# A minibinder against a lipocalin-like domain-containing protein

The starting design is a 94-residue minibinder that meets its target, a lipocalin-like domain-containing protein, with several loops and three strands.

Starting design: QLISQFNPKLIPVDDDDDDDDEPDVVLTVSQPPFDMDYYLIKGFNKKGEVQEFNVPKGEEKYVLKVKLDDGDTLIVTLDKNFNIIEKEVIPAEQ

Target: MFIIFAFTLIFMIPDPVEPIEGKWMKADGEVLNFVGNGEMVHEIQMQSTWTTDGEDLTLISQLNYMDASQQVTSQLIVQNVKFTITEDENGMWWHWQSILINDIEQEISEDQCALLLRTSVAENTYEYSVISTSYNDEKPESCTQNP

Structure prediction before any mutation:
């Protein structure tokens, strides 16, 4: 009995919070919510999951929509991102490594990096724009190596 | 650009009438996942109020009229790569 209670307490200890967990605003004001169960919640109707391994993020999304001809179109989207959290923990820099749509690798252009901000510091895209400049010094070097 | 579906472009627009470097409007450019022929451009004023513009891809220029928080209208002209090439403020009252 005593040993069973001890093991139960160990299994009841919650997993550590991942640095990426919680709500982040993209540059266009979209809020991404990384939930501790591996779900990522969008504002649009998209089923997304996330996993991390160190600084590597894999984001898997299933997008289903009905086009003008009432045909359902389905996309499986896999984003492989290298991310870093800023010193104050209020920003996260993304550097896309690859994007696959239905197993077809997409071309990644010069805009390969993005800043995401905690919703606690930016409530809308205007605030995002003003505040984001203070994080430019923490932009990964890999983002600035392409003249 | 396909990346614009995942990485919206941020374009701050400043009137440059004083030493205040805060923008009057912030534009964002993205591509909706269901519409491959258009960009979605959003304009946010200092109050965070949003205006949306669906513009066809392949134009040489994009002209946007964005209402400012004081009622004035900012007219912004962008080139095909979304660089600002003209801006003009139209007062709300004459």
């Amino acid at each position: 009995m005593f040993i069973i209670f001890a093991f139960t307490l160990i299994f009841m200890i919650p997993d550590p919070v991942e640095p990426i967990e919680g709500k982040w605003m993209k540059a266009d004001g979209e809020v991404l919510n990384f939930v501790g169960n591996g779900e990522m919640v969008h504002e649009i109707q998209m089923q997304s999951t996330w996993t991390t391994d160190g600084e590597d993020l894999t984001l898997i999304s299933q997008l289903n929509y009905m086009d003008a001809s009432q045909q359902v179109t389905s996309q499986l989207i896999v984003q492989n991102v290298k991310f870093t959290i800023t010193e104050d923990e209020n920003g996260m820099w993304w550097h896309w490594q690859s994007i696959l749509i239905n197993d077809i690798e997409q071309e990644i252009s010069e805009d390969q990096c993005a800043l995401l901000l905690r919703t606690s510091v930016a409530e809308n895209t205007y605030e995002y724009s003003v505040i984001s400049t203070s994080y430019n010094d923490e932009k990964p070097e890999s983002c600035t190596q392409n003249p | 650009q396909l990346i614009s579906q995942f990485n919206p472009k941020l374009i701050p627009v400043d009137d440059d009438d004083d030493d205040d470097d805060e923008p009057d409007v912030v534009l964002t450019v993205s591509q909706p996942p269901f519409d491959m022929d258009y960009y979605l451009i959003k304009g946010f004023n200092k109050k965070g109020e949003v205006q949306e513009f669906n513009v066809p891809k392949g134009e040489e220029k994009y002209v946007l009229k964005v209402k400012l928080d004081d009622g004035d209208t900012l007219i912004v002209t962008l080139d095909k790569n979304f660089n600002i090439i003209e801006k003009e403020v139209i007062p709300a009252e004459q």

The binder's F6 nestles among target I77, Q79, W96, I99 and I101, with N7 beside it. Binder P23, V26, F44 and K46 gather around the target helix bearing T125 and Y126, while binder P33 and F34 rest on target L63 and Y65. All structures here are computed, and each mutation's effect is inferred from prediction rather than measured. Each mutant is made from the best design so far, the reference, and compared with it.

## F34L

The binder's loop residue F34 lies against target Y65. The F34L mutant is predicted to bind about as strongly as the reference, which stays. Leucine keeps the contact, suggesting that an aliphatic side chain can stand in for the ring.

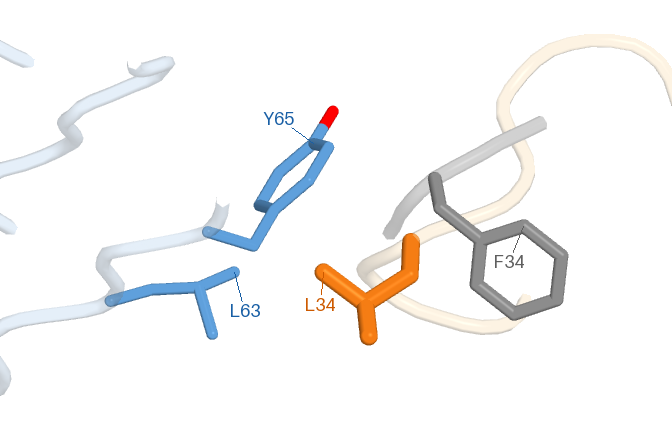
F34L beside target L63 and Y65, with the old side chain gray, the new one orange and target residues blue. In every panel, a dashed line is a polar contact in that particular model; some don't hold up in repeat predictions, and the text doesn't count them.

## N7H+K9Y

Binder N7 leans on target W96 and hydrogen-bonds to the target backbone at D111 and C113; K9, in the binder's first strand, has no steady partner. Per the model, N7H+K9Y probably impairs recognition severely. No reliable pose emerges. Histidine may fail to reproduce the amide's hydrogen bonds, though the tyrosine could also be responsible.

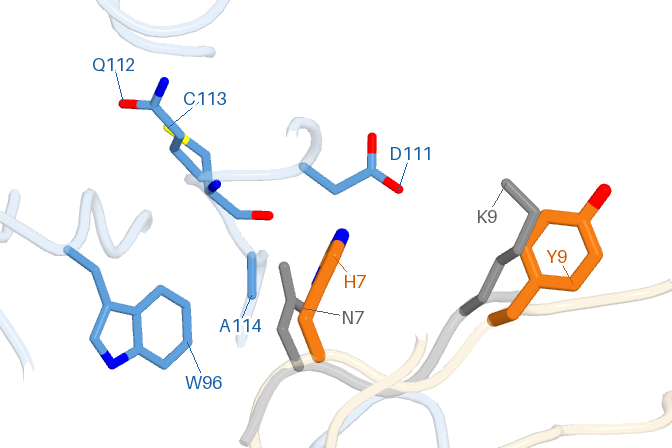
N7H+K9Y with target W96, D111 and C113.

## I3H+K46V

In the binder's loops, I3 makes no lasting contact and K46 lies along target Y126. With I3H+K46V in place, predicted engagement is far worse than the reference's. The binder cannot be placed confidently. Valine may be too short to reach the tyrosine, but the two mutations cannot be separated.

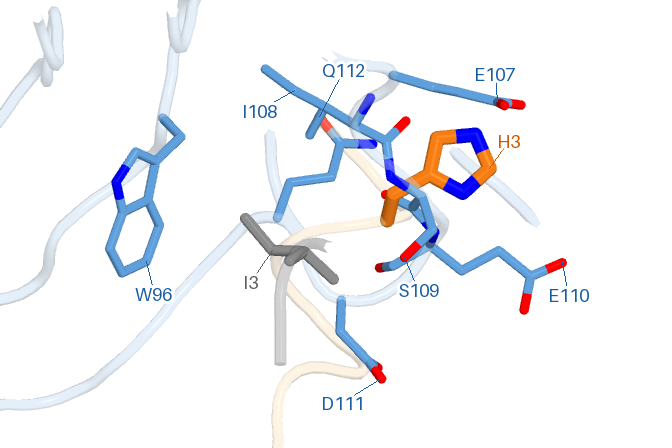
I3H laid onto the reference pose, near target W96 and E107 to Q112.

## T28H+F44N

Binder T28, in the second strand, touches target D28, and F44, in the third, touches target T125. Modelled with the target, T28H+F44N seems a much weaker binder. Its position is uncertain. Crowding by histidine and loss of nonpolar surface with asparagine are both possible causes.

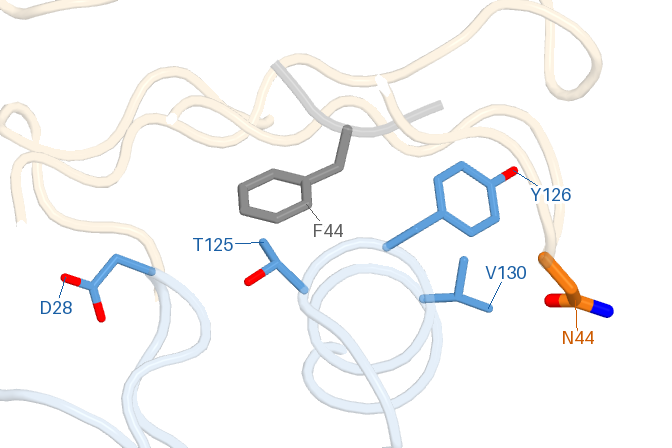
F44N laid onto the reference pose, with target D28, T125 and Y126.

## T28L

Here binder T28, the neighbour of target D28, changes alone. T28L greatly weakens the predicted interaction, leaving no dependable pose. Leucine, like histidine, is larger than threonine, so the space beside the aspartate may suit only a small, preferably polar residue.

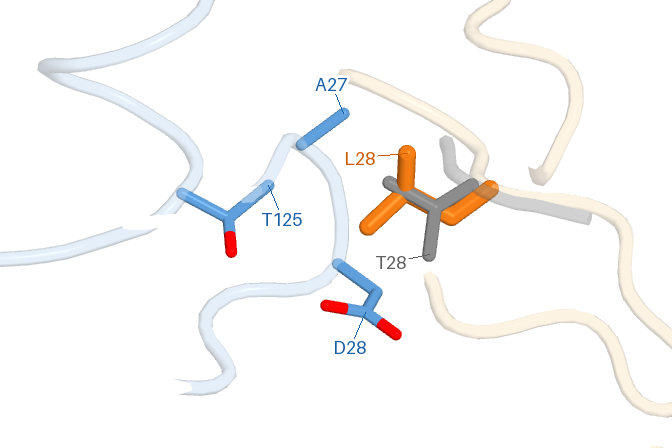
T28L with target A27, D28 and T125.

## V26L

V26, in the binder's second strand, sits against target Y126 and S129 and becomes leucine. The computed outcome is a steep decline in binding. No convincing pose remains, perhaps because strand and helix fit too closely to admit a longer side chain.

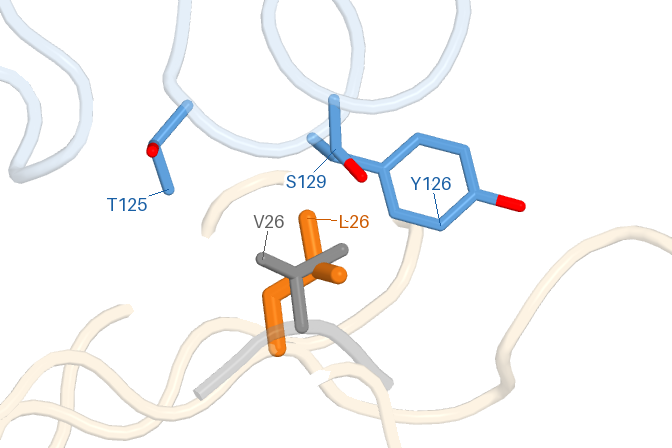
V26L facing target T125, Y126 and S129.

## E22S

The binder's loop residue E22 only grazes target Y126 and V130. The E22S mutant is expected to bind about as strongly as the reference and is not kept. Serine hydrogen-bonds to Y126, but such a bond may do little more than replace one to water.

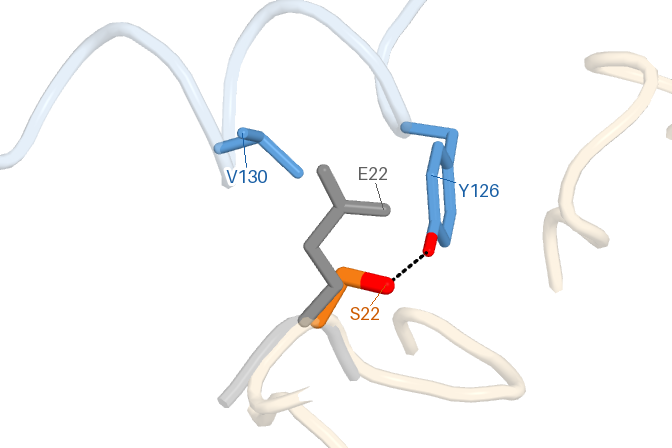
E22S near target Y126 and V130.

## F44G+N45W

In the binder's third strand, F44 contacts target T125 and N45 brushes target Y126. The model suggests that F44G+N45W impairs recognition. The binder adopts a different pose, with G44 lacking a steady contact and W45 against target E43. Glycine may loosen the strand, or tryptophan may favor another surface.

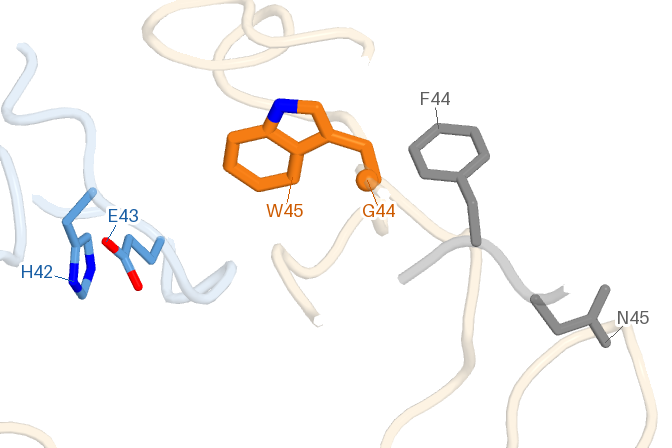
F44G+N45W near target H42 and E43, with the old binder laid onto the new pose.

## K65E

K65, in the binder's fifth strand, has no regular contact with the target. With K65E in place, the target is engaged about as well in the model, and the reference stands. Glutamate finds no partner either, which probably explains why the charge reversal is tolerated.

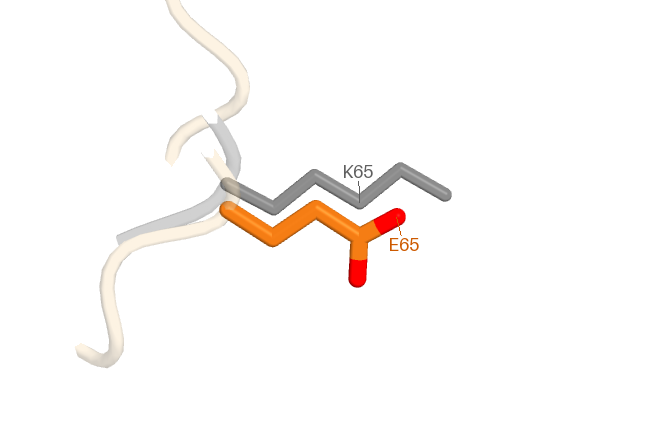
K65E, with no target residue close enough to draw.

## L2S+K42H

Binder L2, in the N-terminal loop, has no steady partner, and K42, in the third strand, skims target D28. In the modelled complex, L2S+K42H appears a far weaker binder. The pose shifts, S2 lightly touches target S109 and D111, and H42 holds no contact. Losing a positive charge near D28 may contribute, though neither mutation is tested alone.

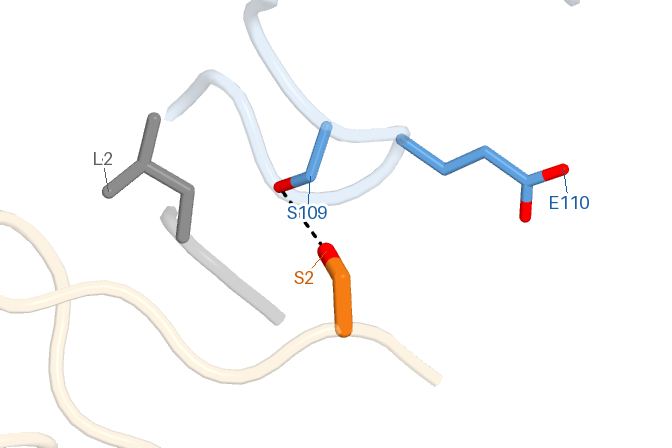
L2S near target S109 and E110, with the old binder laid onto the new pose.

## L2K

The binder's unengaged L2 now becomes lysine. L2K strengthens the predicted interaction and becomes the reference. K2 forms a salt bridge with target E107; elsewhere, binder Q5 gains a hydrogen bond to target Q75, and binder F34 reaches target S74. The charge pair may help seat the loop.

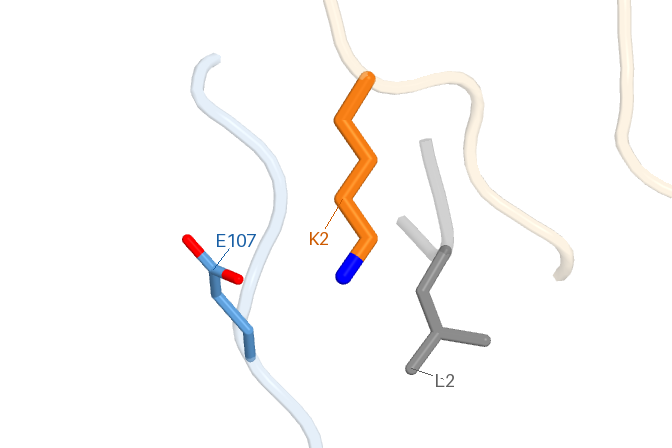
L2K and target E107, with the old binder laid onto the new pose.

## D24Y

D24, in the binder's second strand, just reaches target Y126 and is changed to tyrosine. The outcome is a sharp fall in predicted binding from the L2K reference. There is no trustworthy pose to inspect, but a bulky ring may crowd the helix.

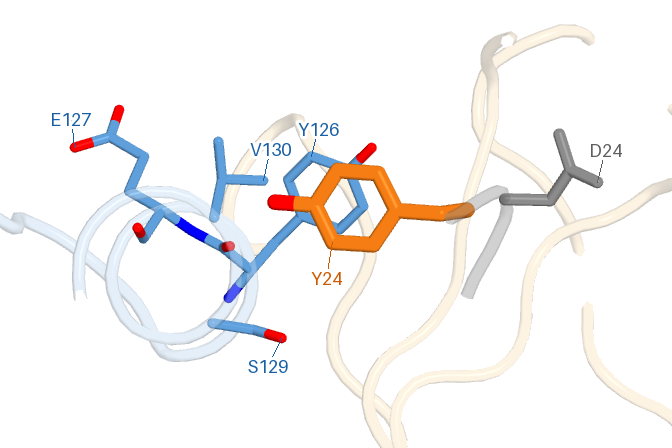
D24Y laid onto the reference pose, with target Y126, E127, S129 and V130.

## S4N

The binder's loop residue S4 makes glancing contact with target S109. The S4N mutant is predicted to bind much less strongly than the reference. N4 hydrogen-bonds to the backbone of target D111, and binder L10 gains target A27. However, binder Q5 loses its bond to target Q75, and binder F34 leaves target N64 and S74. The new bond may come at the expense of the wider fit.

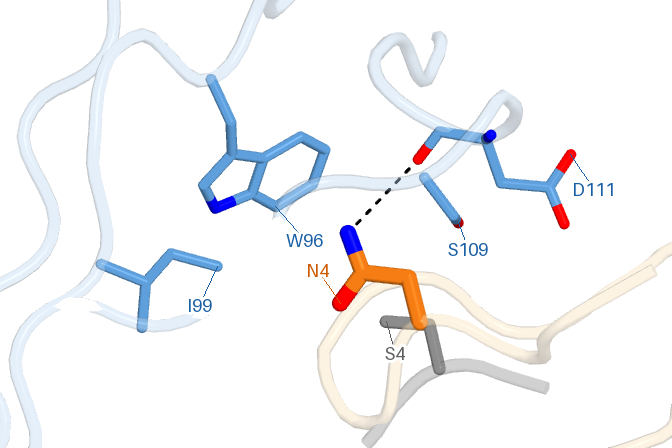
S4N among target W96, I99, S109 and D111.

## K2P+F44A

Binder K2 pairs with target E107, and binder F44 rests on target T125. Per the model, K2P+F44A probably enhances recognition, and both mutations enter the reference. P2 gives up the salt bridge and merely brushes target S109, while A44 still meets T125. These contacts do not explain the gain. Proline might stiffen the loop, or alanine might ease the fit against the helix.

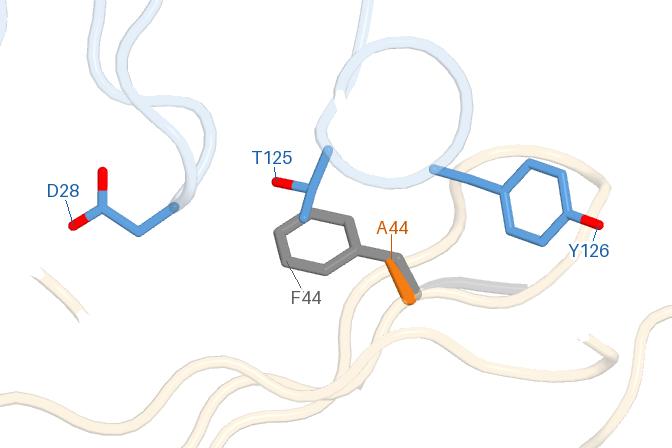
F44A with target D28, T125 and Y126.

## F6L+K46R

Binder F6 contacts target I77, Q79, W96, I99 and I101, its backbone hydrogen-bonding to target K26; binder K46 flanks target Y126. With F6L+K46R in place, computed engagement is far worse than the reference's. L6 keeps the backbone bond but packs against only Q79 and I99, while R46 adds a hydrogen bond to Y126. Contacts with target L63, N64 and Q75 are lost, although one with Y128 appears. An underfilled hydrophobic pocket is plausible, but arginine may share the blame.

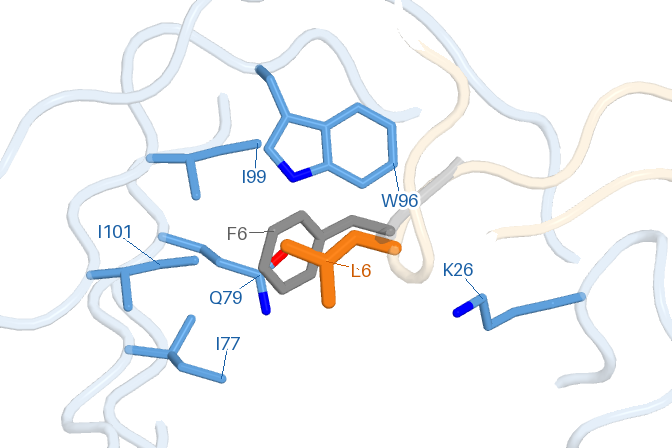
F6L among target K26, I77, Q79, W96, I99 and I101.

## Q1W+F6M

Binder Q1 hydrogen-bonds to target E110, and F6 occupies the same pocket. Modelled in complex, Q1W+F6M seems a much weaker binder, so the reference stays. W1 lies on target I99 and makes a backbone hydrogen bond to target S109, but M6 only skims target K26, Q79 and W96. Other binder residues gain contacts with target K26 and D28 and lose them with N64, T73 and Q75. Flexible methionine may replace the ring poorly, or tryptophan may displace the loop.

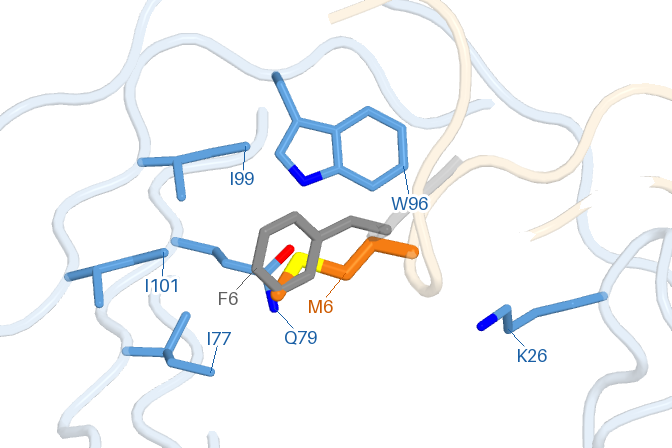
F6M with target K26, Q79, W96 and I99.

## What this target wants

The best design carries L2P+F44A, reached by way of L2K, and is predicted to bind far better than the start, with a confidently modelled interface.

Final design: QPISQFNPKLIPVDDDDDDDDEPDVVLTVSQPPFDMDYYLIKGANKKGEVQEFNVPKGEEKYVLKVKLDDGDTLIVTLDKNFNIIEKEVIPAEQ

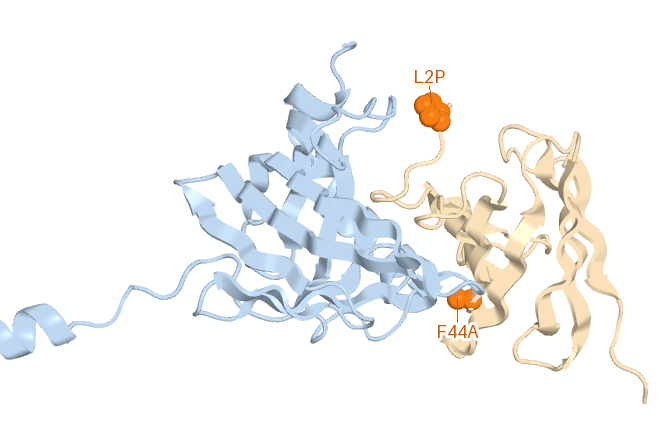
The final complex, with the target pale blue, the binder pale orange and side chains that differ from the start as orange spheres.

The predictions favor keeping phenylalanine at binder position 6, in the pocket around target W96, and asparagine at 7, bonded to the target backbone, although both were changed only in double mutants. They also favor compact residues in the binder's second strand: valine at 26 against the helix and threonine at 28 beside target D28. Binder P23 and K46 hold target Y126, and binder P33 and F34 cover the patch around target L63 and Y65, where leucine at 34 serves about equally in the starting design.

Binder position 2 does well with lysine, or with proline when alanine occupies 44, so no ring is needed at 44. Positions 22 and 65 tolerate the mutations tried. The predictions disfavor added bulk at binder positions 4, 24, 26 and 28, and they do not reward a new hydrogen bond that comes with lost contacts at binder Q5 and F34.